The target is an ArsR family transcriptional regulator from Archaeoglobi, or possibly one domain of it: MSKWEEFSHSIDSSREYHERYHRALNNPKRREILKLLASGLSEDEIIRKLGLSRAEFDYHIQILIQGFCLERKDGRLVLTKEGNIINYL

The starting antibody Fv, with each chain numbered sequentially: VH: EVQLQQSGAELVKPGASVKLSCTASGFTFIGDEFHWVKQRPEQGLEWIGRIIPSYGSTKYDPKFQGKATITADTSSNTAYLQLSSLTSEDTAVYYCARGDNLDYWGQGTTLTVSS VL: DIVLTQSQKFMSTSVGDRVSVTCKASQNIYDELAWYQQKPGQSPKALIYSADTRASGVPDRFTGSGSGTDFTLTISNVQSEDLAEYFCQQNVIDPLTFGGGTKLEIK

Predicted starting complex, target first:
Amino acid sequence: MSKWEEFSHSIDSSREYHERYHRALNNPKRREILKLLASGLSEDEIIRKLGLSRAEFDYHIQILIQGFCLERKDGRLVLTKEGNIINYL
Amino acid sequence: EVQLQQSGAELVKPGASVKLSCTASGFTFIGDEFHWVKQRPEQGLEWIGRIIPSYGSTKYDPKFQGKATITADTSSNTAYLQLSSLTSEDTAVYYCARGDNLDYWGQGTTLTVSS
Amino acid sequence: DIVLTQSQKFMSTSVGDRVSVTCKASQNIYDELAWYQQKPGQSPKALIYSADTRASGVPDRFTGSGSGTDFTLTISNVQSEDLAEYFCQQNVIDPLTFGGGTKLEIK
């Protein structure tokens, strides 16, 4: 069971879902990460382009995953439908 | 552009309650949250809490649990800060601010609690 | 709670100088640090967010730097209107917390 699935069984998913999604997108670096992923850049290319350390990148990725914008599938970052709306901003 | 207009100065007696308001014009797509911040000369800036009006969710600094109640009216784009059981320690300037980064600040409301 | 320490409570400088205001966090806050300017009698105004990103309308003489626990706001070519108190603030863990402030005096 993924951490997301485990978490959603234990909390009012409607309110918690929206709060986590809101936090994930309410940061310009996280929005840019999603845009660059949607454009096909690799993790390393994004880190270099944004001038992030690996620790900062991993932190922002964790927030984006907790906000349902990204998933890790077999070690790769996968943009979810929820994360692919950044172009509307 | 986002502007935050706060309610006027208040002079109240100890033990009373007060409700301060903050009305926003304009929104960022994602910056739909209101924060309340207390400022006293010797204590600096203290975050009271926030509300995300579209979801009705609130979060408070534990120091203000039971003292402060944050509400919002989404139809008027207005957030409120209610302070109860007022004491001299509540005398301060209260600011509202918007966005996760606190990008926009209101002009402040001076609350004086005087016997 | 994350404690933000601005070790210089008061600083004095002259027009045209370069000054640096420091902020130290009690634990790793990555790049989630903002800087605010509060001029006498006014509300705070956002200067820098995400450690190094200028808010809209902020002159480029204001630059932010740092990551992790040590952060700096640098004001180049100081102007008389930069007379203000400067605060750092973190947004990693609730409650949001502010530094104690640094008052900048212009000679």

All structures and outcomes here come from computational prediction, and no binding has been measured.

## Trial 1

Heavy-chain Tyr55→His/light-chain Asp31→Arg ranks far worse than the starting design. Originally, Tyr55 in CDR-H2 rests against target His18, while Asp31 in CDR-L1 forms a salt bridge with target Lys29 and a hydrogen bond with His60. Arginine could repel that lysine, but the variant has no reliable pose, so the cause stays uncertain.

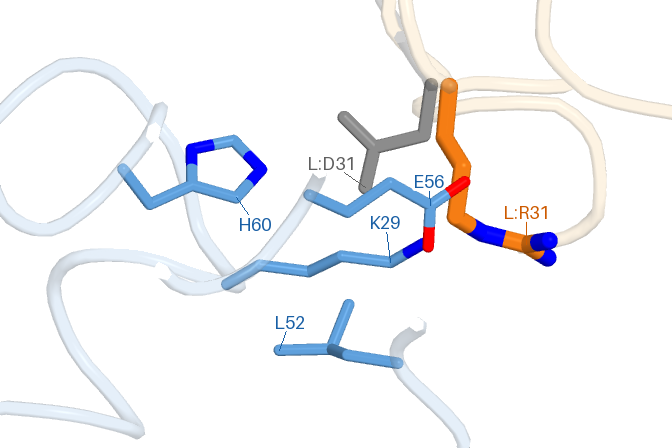
Light-chain Asp31→Arg, overlaid on the earlier pose, with the old side chain gray, the new one orange and target Lys29, Leu52, Glu56 and His60 blue. Only one of the repeated predictions is pictured each time, with dashes for its possible hydrogen bonds; some don't hold up in repeat predictions, and the text doesn't count them.

## Trial 2

Heavy-chain Gly99→Thr/light-chain Ser50→His ranks worse. Position 99 in CDR-H3 only grazes target Asn26 with either residue. In CDR-L2, His50 lies against target Asn27, Pro28 and Lys29 but lacks the serine's backbone hydrogen bond with Lys29. Light-chain Ser67 also loses its bond to target Glu56, so added bulk may be displacing polar contacts.

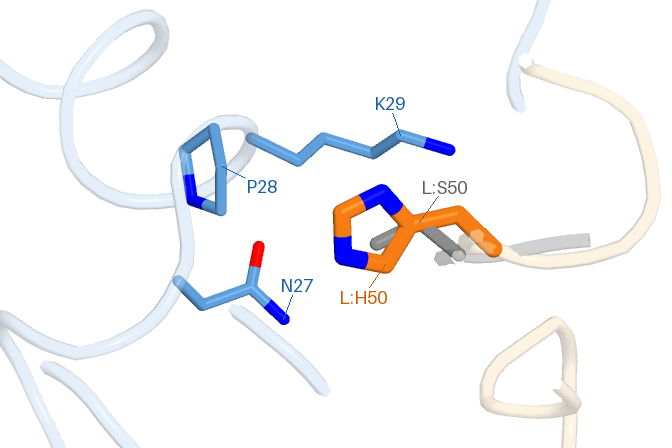
Light-chain Ser50→His beside target Asn27, Pro28 and Lys29.

## Trial 3

Light-chain Asp52→Asn is predicted to be advantageous and gives the new working design. This CDR-L2 residue trades a salt bridge with target Lys29 for a glancing contact, which does not explain the gain. Possibly the charge is redundant, since light-chain Asp31 already pairs with that lysine.

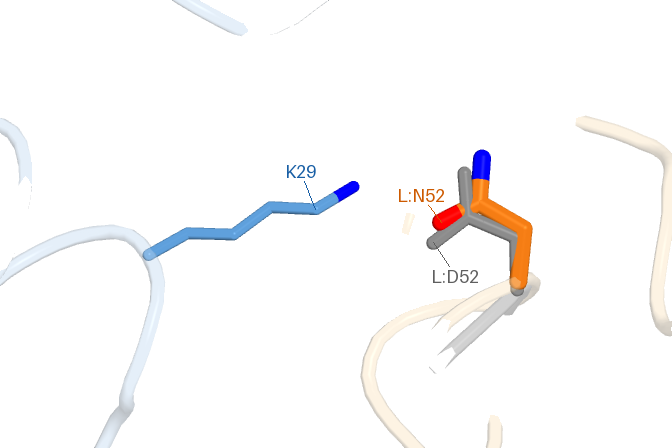
Light-chain Asp52→Asn beside target Lys29.

## Trial 4

Heavy-chain Asp100→Gln ranks worse. In the working design, this CDR-H3 aspartate forms a salt bridge with target Arg31, whereas the neutral glutamine lies against target Arg23 and Asn26. Losing the charge pair is the likely cost, and a new hydrogen bond from light-chain Ser50 to target Asn27 does not offset it.

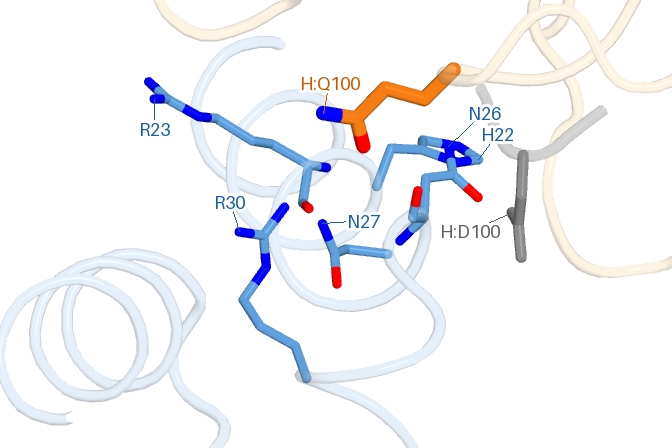
Heavy-chain Asp100→Gln near target His22, Arg23, Asn26, Asn27 and Arg30, with the old binder overlaid on the new pose.

## Trial 5

Light-chain Thr53→Tyr/Val92→Phe is predicted to be tolerated, with no clear gain, and is not kept. Thr53 in CDR-L2 hardly reaches target Lys29, while tyrosine covers Pro28. Phe92 in CDR-L3 retains the backbone hydrogen bond with target Arg23 and adds packing against Tyr59. Losses elsewhere, including light-chain Tyr49's contact with Pro28, may cancel these additions.

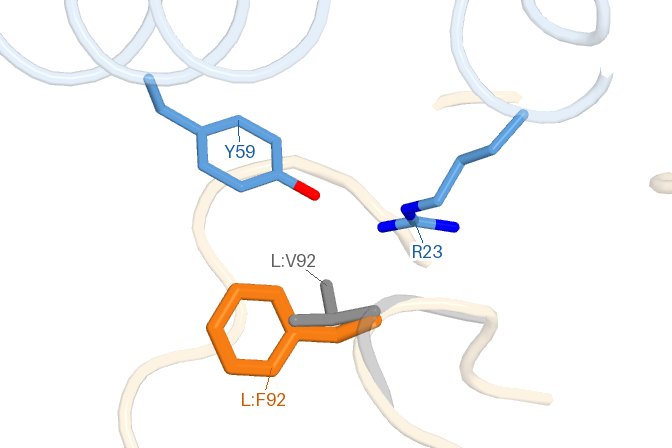
Light-chain Val92→Phe with target Arg23 and Tyr59.

## Trial 6

Heavy-chain Ser57→Arg/Asp100→Tyr with light-chain Tyr30→Met is predicted to be damaging. Arg57 in CDR-H2 turns a hydrogen bond with target Glu19 into a salt bridge, and Met30 in CDR-L1 preserves packing against target Glu56 and Tyr59. Tyr100 meets target Asn26 and Asn27 but gives up the Arg31 salt bridge, a plausible cause given trial 4.

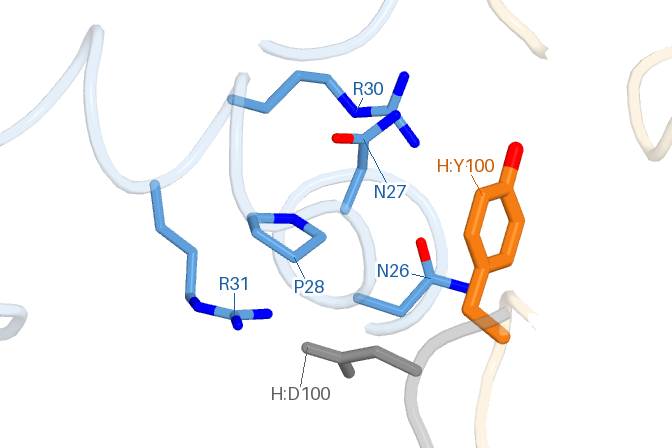
Heavy-chain Asp100→Tyr among target Asn26, Asn27, Pro28, Arg30 and Arg31.

## Trial 7

Heavy-chain Phe29→Gly/light-chain Tyr49→Pro ranks better, and both mutations enter the working design. Phe29 in CDR-H1 leans on target Arg31 and Tyr88, and framework Tyr49 on target Pro28, yet neither replacement makes a lasting contact. Light-chain Glu32 gains a salt bridge with target Arg23, while light-chain Ser50 lets go of Lys29. Removing the rings may let the loops settle differently, though neither mutation can be credited alone.

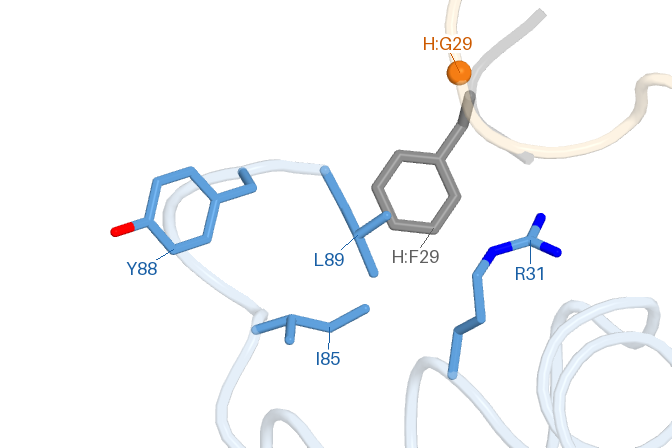
Heavy-chain Phe29→Gly near target Arg31, Ile85, Tyr88 and Leu89.

## Trial 8

On its own, heavy-chain Tyr55→Glu ranks far worse. Glutamate still touches target His18, so contact alone is evidently not enough. The tyrosine's broad ring probably suits the histidine better, and a negative charge may be unwelcome near target Glu19.

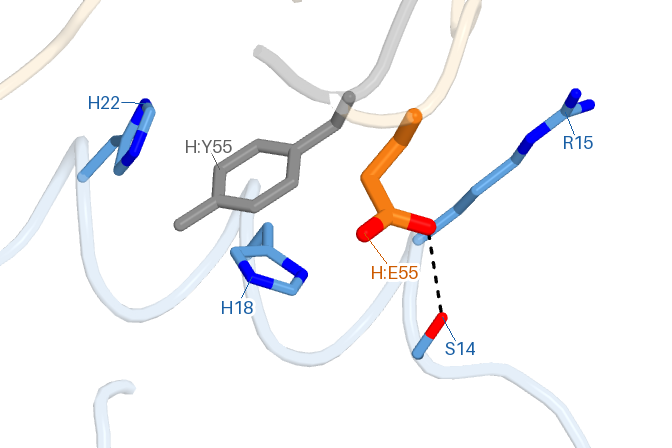
Heavy-chain Tyr55→Glu with target Ser14, Arg15, His18 and His22.

## Trial 9

Heavy-chain Asp32→Ser/light-chain Ile93→Asn leaves the ranking about level and is not adopted. Serine in CDR-H1 loses the aspartate's hydrogen bond with target His22, which appears dispensable. Position 93 in CDR-L3 makes no consistent contact before or after.

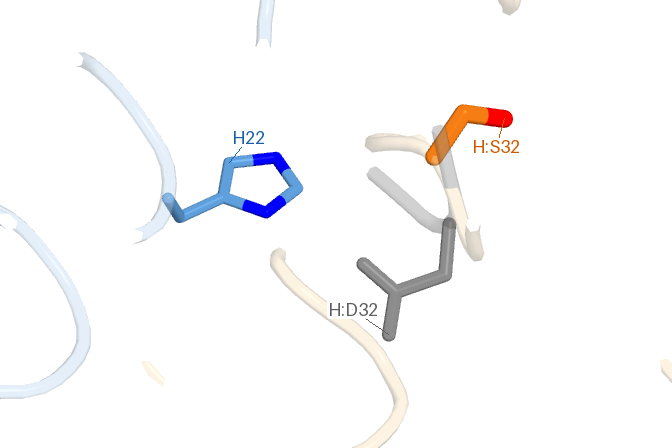
Heavy-chain Asp32→Ser beside target His22.

## Trial 10

Heavy-chain Ser57→Gly is predicted to be tolerated but brings no gain, so serine stays. The hydrogen bond to target Glu19 disappears, while heavy-chain Tyr55 picks up contact with target Arg15. Either the bond contributes little or the new packing compensates.

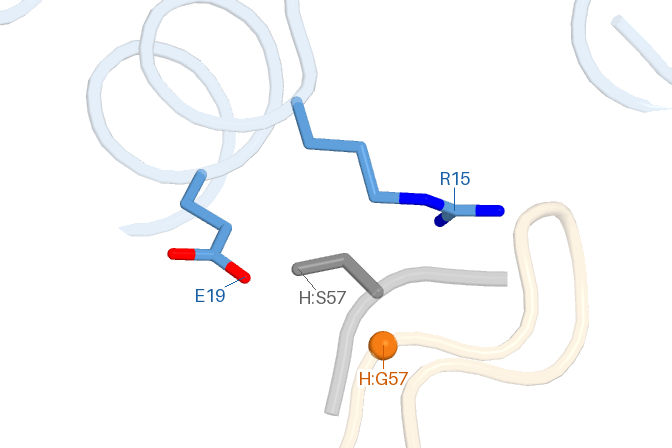
Heavy-chain Ser57→Gly near target Arg15 and Glu19.

## Trial 11

The combination of heavy-chain Tyr55→Arg/Asp100→Ser and light-chain Tyr30→Phe ranks worse. Arg55 still meets target His18, and Phe30 still meets target Tyr59. Ser100 reduces the salt bridge with target Arg31 to a hydrogen bond and loses contact with Pro28. Both heavy-chain positions have already proved sensitive, so either could be responsible.

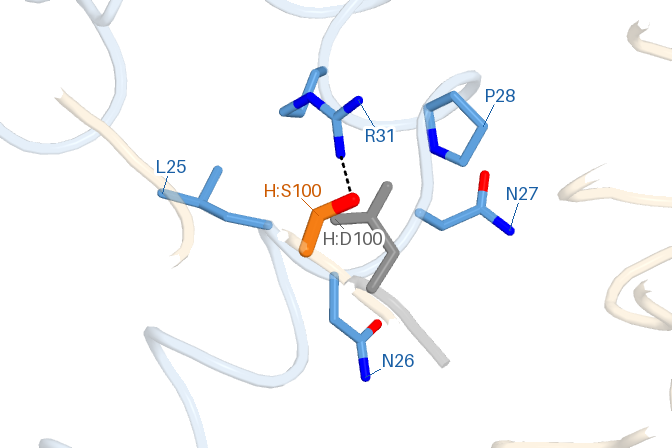
Heavy-chain Asp100→Ser among target Leu25, Asn26, Asn27, Pro28 and Arg31.

## Trial 12

Heavy-chain Glu33→Ala with light-chain Thr53→Tyr/Val92→Phe is predicted to be advantageous, and all three are carried forward. Ala33 in CDR-H1 gives up a hydrogen bond to target Asn26 and only brushes His22, which heavy-chain Arg50 now packs against. Tyr53 spreads over target Pro28, Lys29 and Glu32, well beyond the threonine's reach, and Phe92 again adds contact with Tyr59.

The light-chain pair made no difference in trial 5. Ala33 may account for the gain, or Tyr53 may fit better now that light-chain Tyr49 is gone.

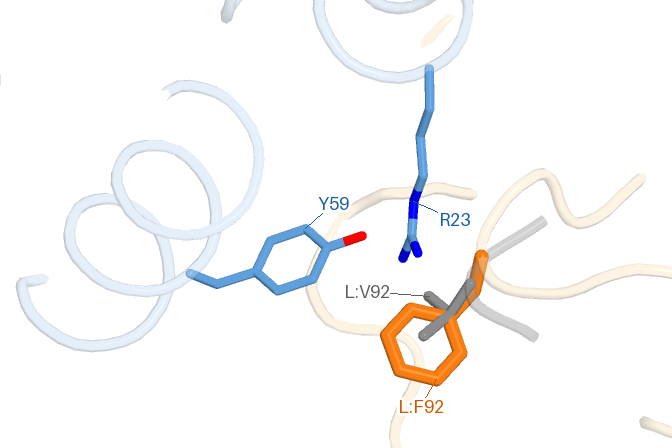
Light-chain Val92→Phe with target Arg23 and Tyr59.

## Trial 13

Heavy-chain Tyr55→Phe/Ser57→Lys with light-chain Asn52→Arg ranks worse. Phe55 stays against target His18, and Lys57 replaces a hydrogen bond to target Glu19 with a salt bridge. Arg52 pairs with target Glu56 and bonds to the Gly51 backbone, but puts a positive charge beside Lys29, where asparagine makes a hydrogen bond. That repulsion, or lost CDR-H2 packing around Glu19 and His22, may outweigh the new charge pairs.

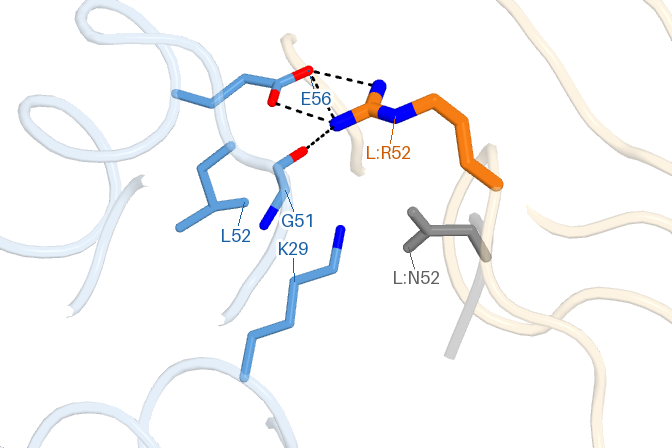
Light-chain Asn52→Arg with target Lys29, Gly51, Leu52 and Glu56.

## Trial 14

Heavy-chain Asp32→Ser, this time alone, ranks about the same and is set aside. Both side chains now only skim target His22, consistent with a minor role for this position.

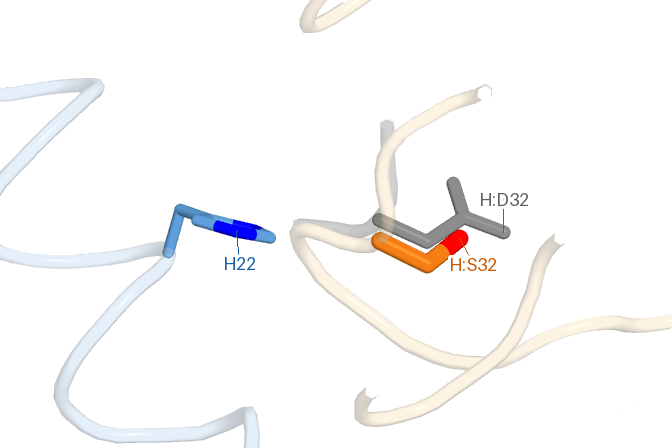
Heavy-chain Asp32→Ser next to target His22.

## Trial 15

Light-chain Asp31→Asn/Tyr53→His is predicted to be severely damaging. Asn31 hydrogen-bonds to target Glu56 and His60 and removes a like-charge pairing with Glu56, but forfeits the salt bridge with Lys29. His53 keeps only Pro28 of the tyrosine's target partners, and light-chain Ser50 loses its backbone bond with Lys29. Both mutations loosen the modelled hold on that lysine, which may explain the drop.

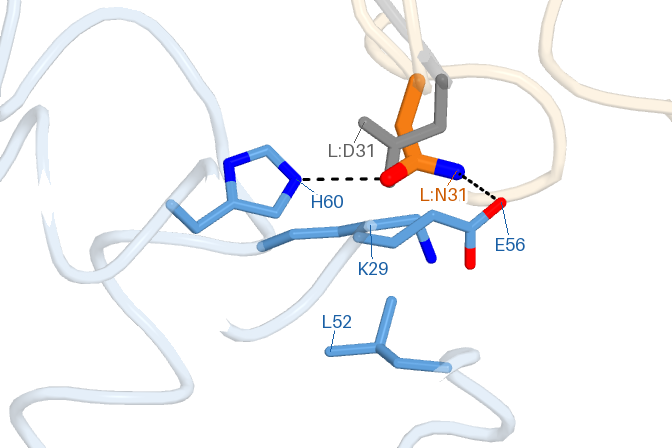
Light-chain Asp31→Asn among target Lys29, Leu52, Glu56 and His60.

## Trial 16

Light-chain Tyr30→Arg/Asp31→Ala/Asn91→Gly ranks far worse, and the antibody takes a different pose. Gone are Tyr30's packing against target Ala55 and Tyr59, Asp31's bonds with target Lys29 and His60, and the hydrogen bond from Asn91 in CDR-L3 to the target Asn26 backbone. None of the replacements holds a stable contact, suggesting that the original residues together help anchor the pose.

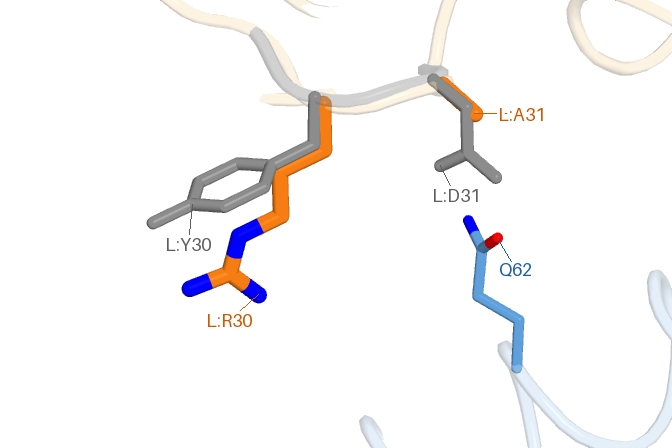
Light-chain Asp31→Ala and Tyr30→Arg with target Gln62, the old binder overlaid on the new pose.

## Trial 17

Heavy-chain Tyr55→Arg/Asp100→Met ranks worse. Arg55 keeps its packing against target His18 and adds hydrogen bonds to it and to Ser14. Met100 lies against target Leu25 and Arg31 but cannot form the aspartate's salt bridge. Again, extra hydrogen bonds and nonpolar contact seem a poor exchange for the original ring and charge.

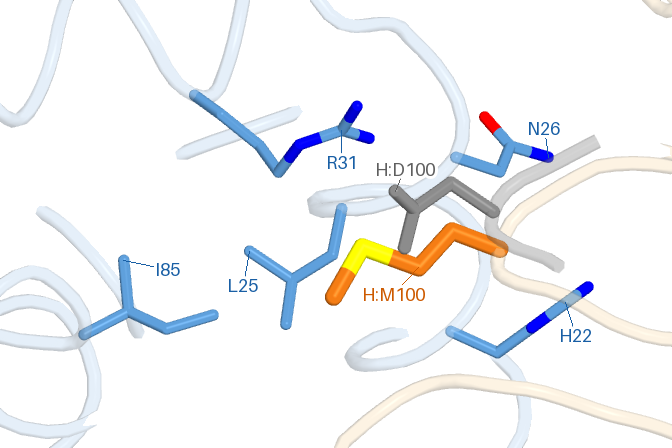
Heavy-chain Asp100→Met among target His22, Leu25, Asn26, Arg31 and Ile85.

## The final design

The best design comes from trial 12 and ranks far better than the start, with a confidently predicted interface. It carries heavy-chain Phe29→Gly/Glu33→Ala and light-chain Tyr49→Pro/Asp52→Asn/Thr53→Tyr/Val92→Phe.

Its sequence is: VH: EVQLQQSGAELVKPGASVKLSCTASGFTGIGDAFHWVKQRPEQGLEWIGRIIPSYGSTKYDPKFQGKATITADTSSNTAYLQLSSLTSEDTAVYYCARGDNLDYWGQGTTLTVSS VL: DIVLTQSQKFMSTSVGDRVSVTCKASQNIYDELAWYQQKPGQSPKALIPSANYRASGVPDRFTGSGSGTDFTLTISNVQSEDLAEYFCQQNFIDPLTFGGGTKLEIK

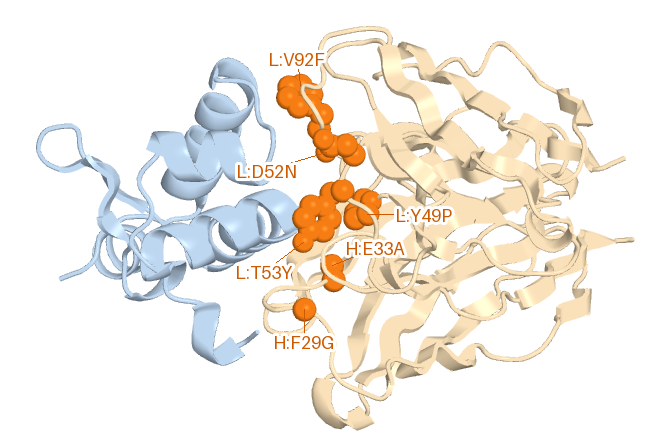
The final complex, with the target pale blue, the binder pale orange and side chains that differ from the start as orange spheres.

The predictions favor acidic side chains facing the target's basic stretch: light-chain Asp31 at Lys29, light-chain Glu32 at Arg30 and heavy-chain Asp100 at Arg31. Asp100 has single-mutation support, Asp31 is only ever changed alongside other residues, and Glu32 is untested. Around target Lys29, the models also prefer neutral asparagine at light-chain 52 and appear to favor the small light-chain Ser50.

Aromatic rings supply much of the modelled packing: heavy-chain Tyr55 at target His18, light-chain Tyr53 over target Pro28 and Lys29, and light-chain Tyr30 and Phe92 at target Tyr59. The top-ranked design also has compact residues at heavy-chain 29 and 33 and light-chain 49, although their separate effects are unresolved.

The predictions argue against replacing heavy-chain Tyr55 or Asp100 or light-chain Asp31, and suggest keeping positive charge away from target Lys29. An added salt bridge is no guarantee of a better rank, as both variants pairing heavy-chain 57 with target Glu19 in this way rank worse.